# Minibinder mutations against a tetratricopeptide repeat protein

Target, a tetratricopeptide repeat protein from Nocardioidaceae: MTIWMKPTLTEESIAAMEPLDAFRYAEELLDSRFPREAVRVLSPLAELEPNNAAVWELLGRAHFAAAHLGPAEDAFRTLTSLEPTNAWAHTALGLALDRQSRHREGAVHHRLAAAMGASDRDGTRVALVDRPGT

Starting binder: SSRRRRLLEALLRIVRRSRGDRNEIVLEAQKVMMASDDDDDHEIAVAFLRAARQGQAEEFAEEELRRVA

The two are predicted to dock like this:
Amino acid sequence: MTIWMKPTLTEESIAAMEPLDAFRYAEELLDSRFPREAVRVLSPLAELEPNNAAVWELLGRAHFAAAHLGPAEDAFRTLTSLEPTNAWAHTALGLALDRQSRHREGAVHHRLAAAMGASDRDGTRVALVDRPGT
Amino acid sequence: SSRRRRLLEALLRIVRRSRGDRNEIVLEAQKVMMASDDDDDHEIAVAFLRAARQGQAEEFAEEELRRVA
């Protein structure tokens, strides 16, 4: 589904979505450059499925695109706790910390990502940094 | 150097206790890195994790301990 206009979302419409439909809709919202709307869909989904790493990844991406750096950091920390060997997740957390000028802490996660096989941080940087928010 | 030795001893205990569980090894190494502001400690932890990825973490830690002993 192509989303070319900012949608109007209600709490009732969000709560009525099946989890997979909500996840796919949030992916489309983010791809269509509506990160704040994606957050509104994903936040209750993350509470419903707190062990779903894919939900935390997408929520972190949405917060990051919306420049909600604290919440993005929190989502990516949850992702690294669920998947400690996920190099992409450590790079994403490092980038969120860098954007908050917490470069010392960010460097830890960039080093962890490299140790776990991240061959090119530019790929994560392209997916996360080069997709600006609204 | 006693700090380097203590770090390597801690890493060796982690790999032996974890019995190859990569998630546990990474989580414990992350705690070590977050507890230290020393770039040398971080470099050792990263080298340890690279060795762990290749199934060689115990060998790495033992070898490095021999160098500081």
């Amino acid at each position: 589904m192509t989303i070319w206009m900012k949608p109007t979302l209600t709490e009732e419409s969000i709560a009525a979505m099946e989890p997979l439909d909500a996840f796919r809709y949030a992916e489309e919202l983010l791809d269509s450059r509506f990160p704040r709307e994606a957050v509104r869909v994903l936040s209750p989904l993350a509470e419903l499925e707190p062990n779903n790493a894919a939900v935390w990844e997408l929520l972190g991406r949405a917060h990051f695109a919306a420049a909600h750096l604290g919440p993005a950091e929190d989502a990516f920390r949850t992702l690294t706790s669920l998947e400690p060997t996920n190099a992409w997740a450590h790079t994403a957390l490092g980038l969120a910390l860098d954007r908050q000028s917490r470069h010392r802490e960010g460097a830890v996660h960039h080093r962890l990502a490299a140790a776990m096989g991240a061959s090119d941080r530019d790929g994560t940087r392209v997916a996360l940094v080069d997709r600006p928010g609204t | 150097s006693s700090r380097r030795r203590r770090l390597l001893e801690a890493l060796l205990r982690i790999v032996r206790r974890s019995r190859g569980d990569r998630n546990e090894i990474v989580l414990e190494a992350q705690k070590v890195m977050m507890a230290s502001d020393d770039d040398d400690d971080h470099e050792i932890a990263v080298a340890f994790l690279r060795a762990a990825r290749q199934g060689q973490a115990e060998e790495f830690a033992e070898e490095e301990l021999r160098r500081v002993a």

Every structure and binding outcome here is a prediction, with no laboratory measurement behind it.

## Helix 2 against target P84 and L112

Candidate 1 is L27F. Binder L27, in helix 2, rests against P84 in a target loop. As a quick check, is L27F a predicted gain, loss or wash?

Result: A loss. The binder can no longer be placed reliably on the target, perhaps because the aromatic ring is too bulky for the space beside the proline. The starting design remains the running best.

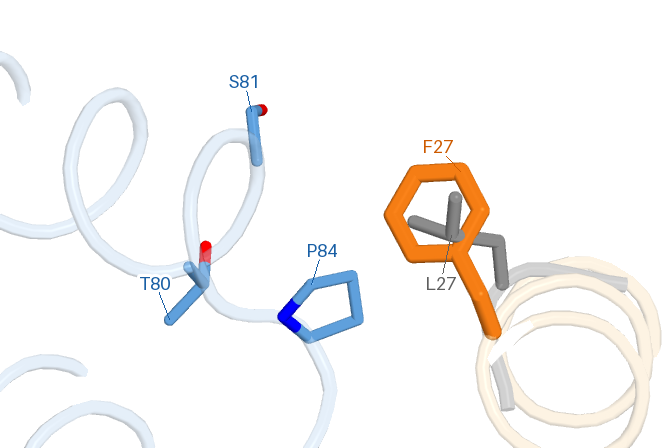
L27F overlaid on the earlier pose near target T80, S81 and P84, with the old side chain gray, the new one orange and target residues blue. Only one of the repeated predictions is pictured each time, with dashes for its possible hydrogen bonds; the text goes by what most predictions agree on, which may be fewer bonds.

Candidate 2 is N23K. Binder N23, one turn earlier in helix 2, also touches target P84. Is this variant predicted to bind less well than the running best?

Result: Yes, less well. No dependable bound arrangement emerges. A long, charged lysine may suit this contact less than a compact, neutral amide.

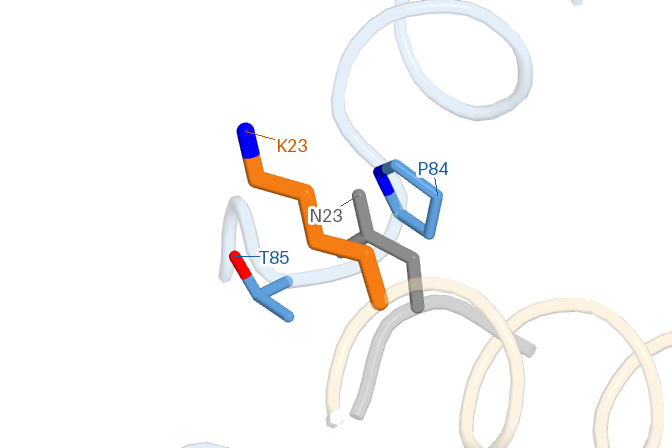
N23K beside target P84 and T85.

Candidate 3 is Q30A. Binder Q30, in helix 2, lies against target L112. Would alanine be expected to tighten or loosen the grip?

Result: Loosen it. The binder's placement becomes uncertain, plausibly because alanine is too short to cover the leucine as glutamine does.

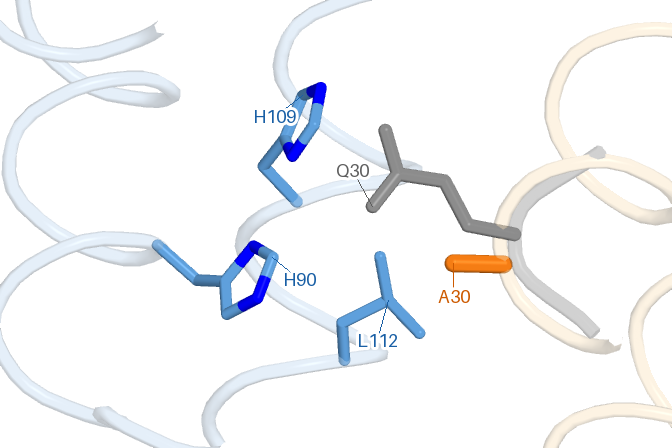
Q30A overlaid on the earlier pose near target H90, H109 and L112.

## Along helix 3

Candidate 4 is D41E. Binder D41, in helix 3, has no consistent contact with the target. Does the mutation reduce predicted binding?

Result: No, it increases it, and D41E joins the running best. Glutamate makes no consistent contact either, so the contacts do not explain the gain.

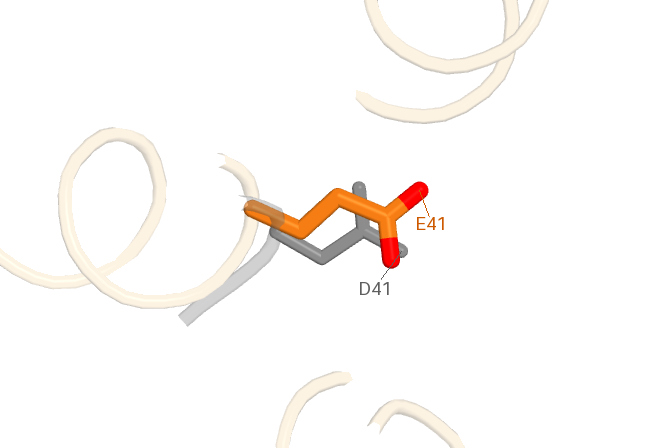
D41E, with no target residue close enough to draw.

Candidate 5 is H42E. Binder H42, in helix 3, lies against target R111 and hydrogen-bonds to it. Would glutamate hurt how the binder is expected to stick?

Result: Yes, it is predicted to hurt badly, leaving no reliable complex. Although glutamate can pair with arginine, its charge apparently cannot replace the packing surface of a ring here.

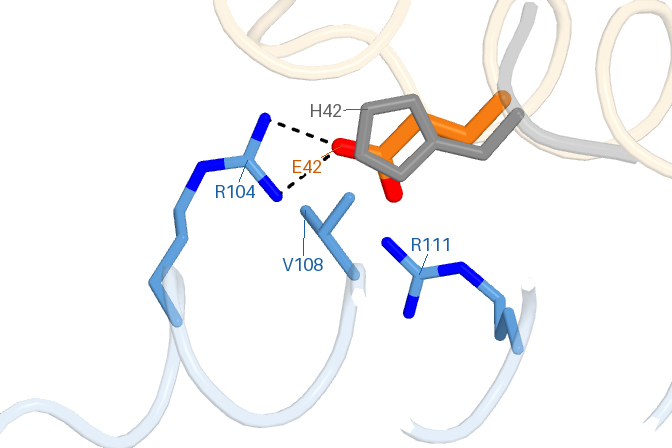
H42E near target R104, V108 and R111.

Candidate 6 is R50Q. Binder R50, further along helix 3, touches target A115. Is the prediction a gain, a loss or a wash?

Result: A gain, and R50Q is carried forward. Glutamine still touches that alanine. A neutral side chain may be easier to seat against a nonpolar spot, though the contacts alone do not show why it helps.

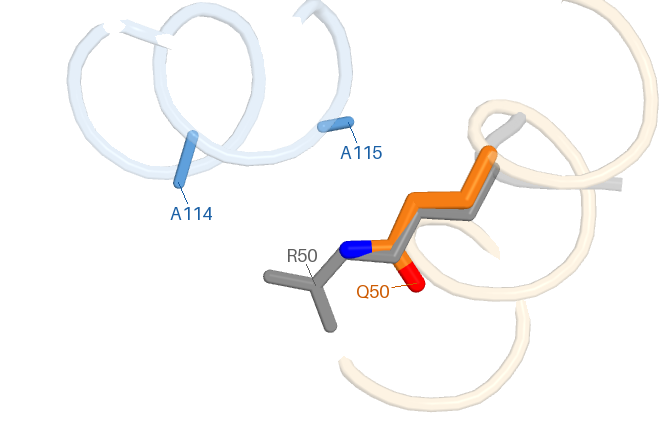
R50Q beside target A114 and A115.

## Helices 2 and 3 and their connecting loop

Candidate 7 is R22L. Binder R22, in helix 2, only grazes T85 in a target loop. Is this variant predicted to bind less well than the running best?

Result: No, it should bind far better, and R22L is kept alongside D41E and R50Q. Leucine settles against target T85, and binder R53 gains a hydrogen bond to the backbone of target A115. Leucine probably suits threonine's methyl group and may help seat the neighboring helix too.

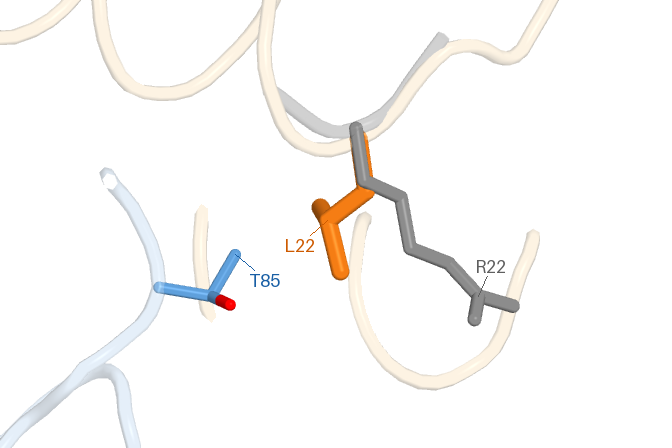
R22L beside target T85.

Candidate 8 is H42Y. Binder H42 offers target R111 both packing and a hydrogen bond from helix 3. Would tyrosine tighten or loosen the modelled grip?

Result: Neither, likely, so histidine stays. Tyrosine contacts target V108 and R111 without the hydrogen bond, and the salt bridge between binder D37 and target R104 disappears. Broader packing may offset those losses. Together with H42E, this suggests that a ring matters here.

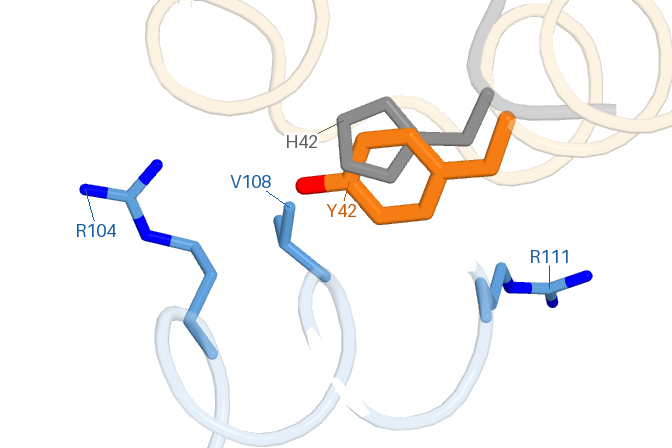
H42Y near target R104, V108 and R111.

Candidate 9 is L49Y. Binder L49, in helix 3, sits against target A115. Does the mutation reduce predicted binding?

Result: Yes, it reduces it sharply. No trustworthy bound structure results. The large, polar-tipped ring probably does not fit where leucine meets the small alanine.

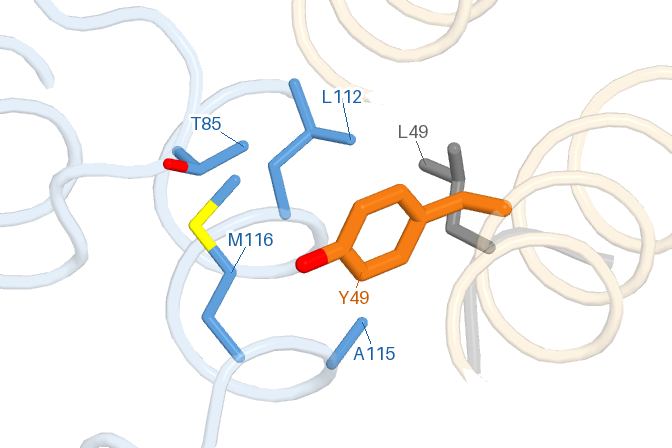
L49Y near target T85, L112, A115 and M116.

Candidate 10 is D37K. Binder D37, in the loop between helices 2 and 3, leans on target R104 and forms a salt bridge with it. Would reversing the charge hurt predicted binding?

Result: No, it likely has no real effect, and aspartate stays. Lysine still touches the arginine despite bringing two positive charges close together. The salt bridge seems to contribute little, perhaps because water screens the charges.

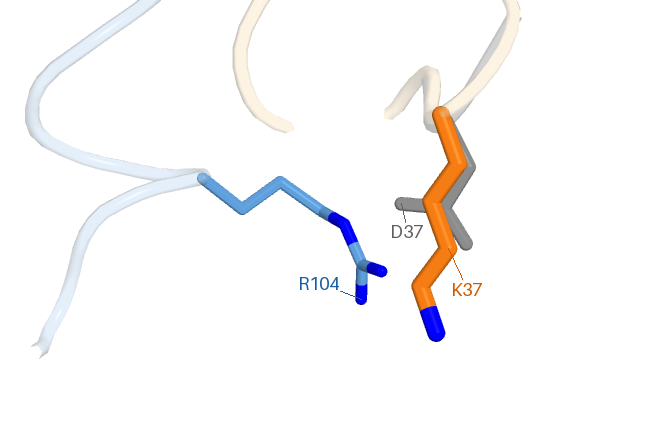
D37K beside target R104.

Candidate 11 is D37H, replacing the same loop aspartate that pairs with target R104. Is the computed outcome a gain, a loss or a wash?

Result: A wash, leaving the running best unchanged. Histidine rests against the arginine without a salt bridge, again suggesting that the negative charge is dispensable.

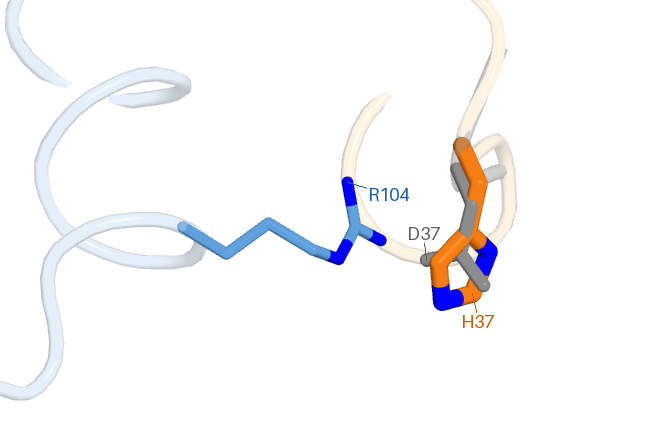
D37H beside target R104.

## The middle of helix 2

Candidate 12 is V26H. Binder V26, in helix 2, touches both P84 and M116 of the target. Is this variant expected to bind less well than the running best?

Result: Yes, far less well. The binder finds no convincing position on the target. Proline and methionine offer a nonpolar surface that probably suits small, hydrophobic valine better than a larger, polar ring.

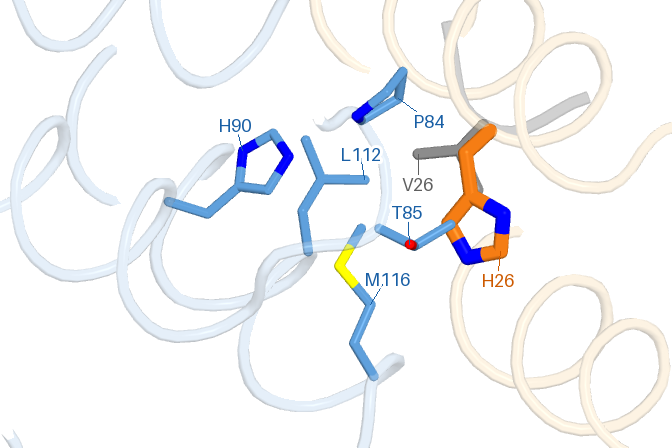
V26H among target P84, T85, H90, L112 and M116.

Candidate 13 is Q30R. In the running best, binder Q30 reaches from helix 2 to target H109 and L112. Would arginine tighten or loosen the predicted grip?

Result: Loosen it. Arginine keeps both contacts and adds a hydrogen bond to target T80, so the contacts do not account for the loss. Accommodating its bulk and charge may cost more than the bond returns.

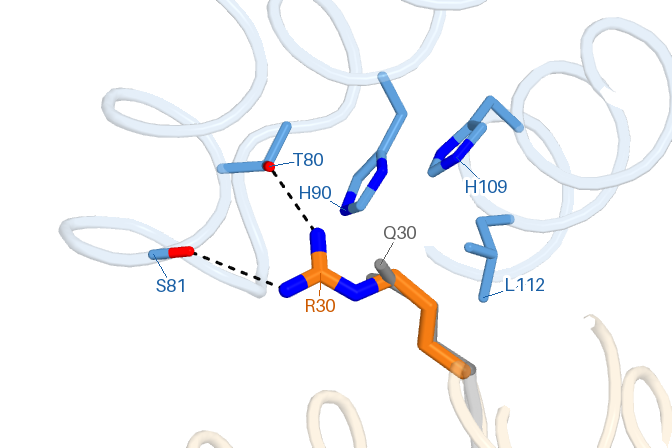
Q30R among target T80, S81, H90, H109 and L112.

Candidate 14 is Q30I, replacing the same glutamine that lies against target H109 and L112. Does it reduce computed binding?

Result: Yes, greatly. Isoleucine keeps target L112 but loses H109. Elsewhere, binder L49 gains contact with target M116, while binder D37 loses its packing and salt bridge with target R104. The shorter, branched side chain may shift how the binder sits. All three replacements suggest a preference for glutamine's reach and neutral, polar tip.

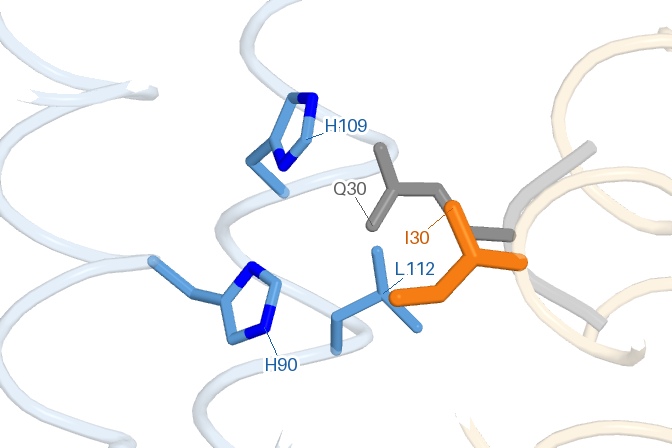
Q30I near target H90, H109 and L112.

## Around the edges of the interface

Candidate 15 is R53Q. Binder R53, in helix 3, hydrogen-bonds to the backbone of target A115 and lies against target M116. Would glutamate hurt how the binder is predicted to stick?

Result: No, there is likely no real effect, and arginine stays. Glutamine preserves both interactions, so the positive charge appears unnecessary. Binder L49 also picks up target M116, while binder D37 stops packing against target R104.

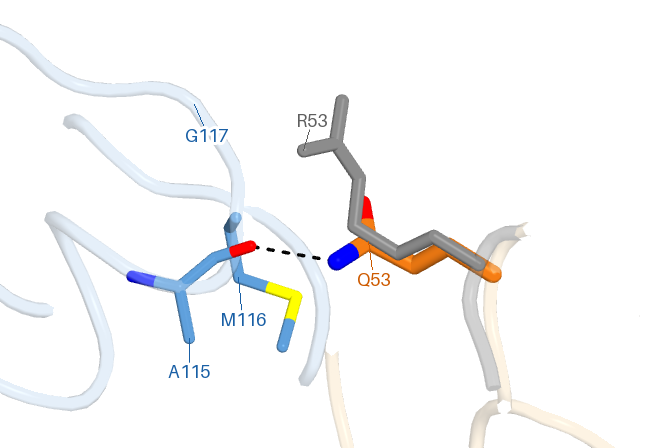
R53Q near target A115, M116 and G117.

Candidate 16 is D21G. Binder D21, in the loop before helix 2, makes no lasting target contact. Should we expect a gain, a loss or a wash?

Result: A predicted wash, and the mutation is not kept. Glycine makes no lasting contact either, which fits a position outside the binding surface.

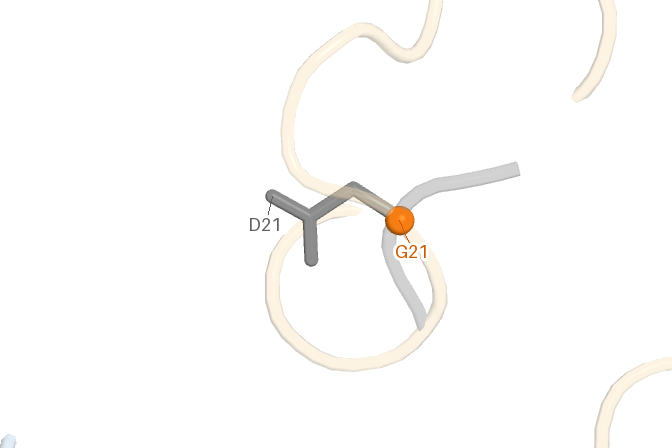
D21G, with no target residue close enough to draw.

Candidate 17 is R53L, replacing the helix 3 arginine that bonds to the backbone of target A115 and touches target M116. Is this variant predicted to bind less well than the running best?

Result: Yes, far less well. Leucine still touches the methionine, but its side chain cannot donate a hydrogen bond. Since glutamine keeps that bond and is tolerated, its loss is the likely cause.

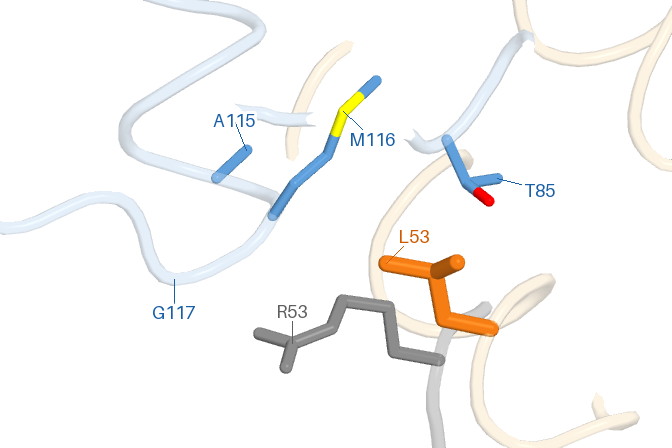
R53L near target T85, A115, M116 and G117.

Candidate 18 is D37I. It puts a hydrophobic side chain where the binder's loop aspartate pairs with target R104. Would it tighten or loosen the modelled grip?

Result: Probably neither, and the running best stands. Isoleucine lies against the arginine, as lysine and histidine do, so simple contact may be enough here.

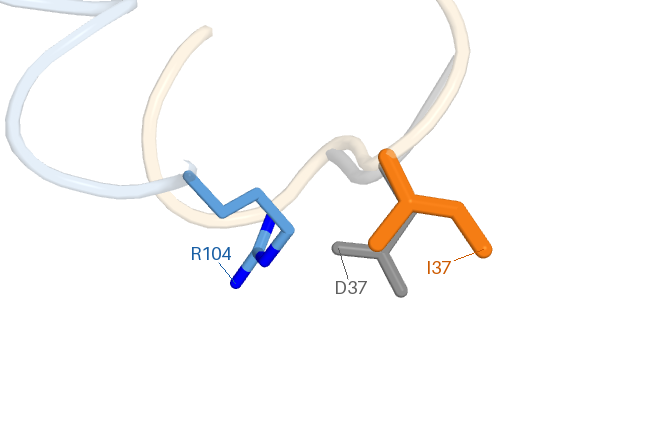
D37I beside target R104.

Candidate 19 is D39N. Binder D39, early in helix 3, forms a salt bridge with target R111. Does removing its charge reduce predicted binding?

Result: No, predicted binding holds, and aspartate stays. Asparagine hydrogen-bonds to the same arginine, which apparently substitutes for the salt bridge.

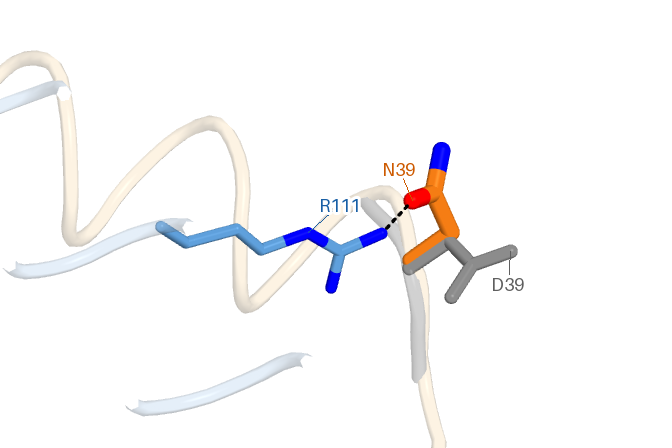
D39N beside target R111.

## The interface as a whole

The best design overall carries D41E, R50Q and R22L and is predicted to bind far better than the start: SSRRRRLLEALLRIVRRSRGDLNEIVLEAQKVMMASDDDDEHEIAVAFLQAARQGQAEEFAEEELRRVA

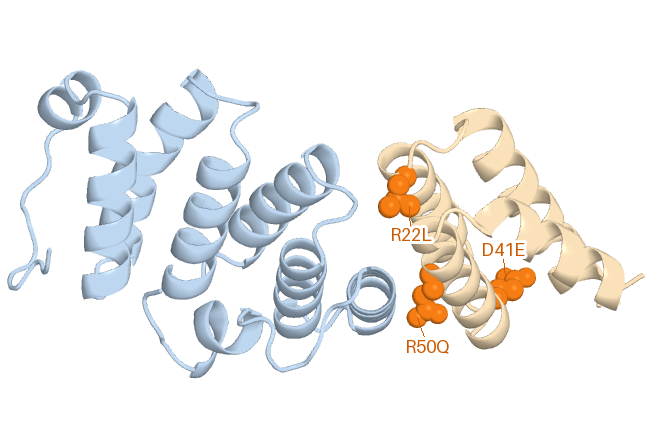
The final complex, with the target pale blue, the binder pale orange and the side chains changed by R22L, D41E and R50Q as orange spheres.

The predictions favor close, largely nonpolar packing over target P84, T85, L112, A115 and M116. Binder L22, V26, L27 and L49 supply aliphatic side chains, while N23, Q30 and Q50 do better as neutral amides than as the alternatives tried. Binder M33, M34 and V46 extend the contact along the target helix bearing V108 and R111, though no candidate tests them.

They also favor a ring at binder position 42, against target R111, and a hydrogen-bond donor at binder position 53, reaching the backbone of target A115. Salt bridges seem less important: binder position 37 accepts varied chemistry, and 39 accepts a neutral amide. Glutamate is preferred to aspartate at binder position 41, for reasons the contacts do not reveal.

The binder changes that the predictions disfavor are bulky rings at 26, 27 and 49, positive side chains at 22, 23, 30 and 50, short or branched nonpolar ones at 30, glutamate at 42, and a side chain at 53 that cannot make the hydrogen bond.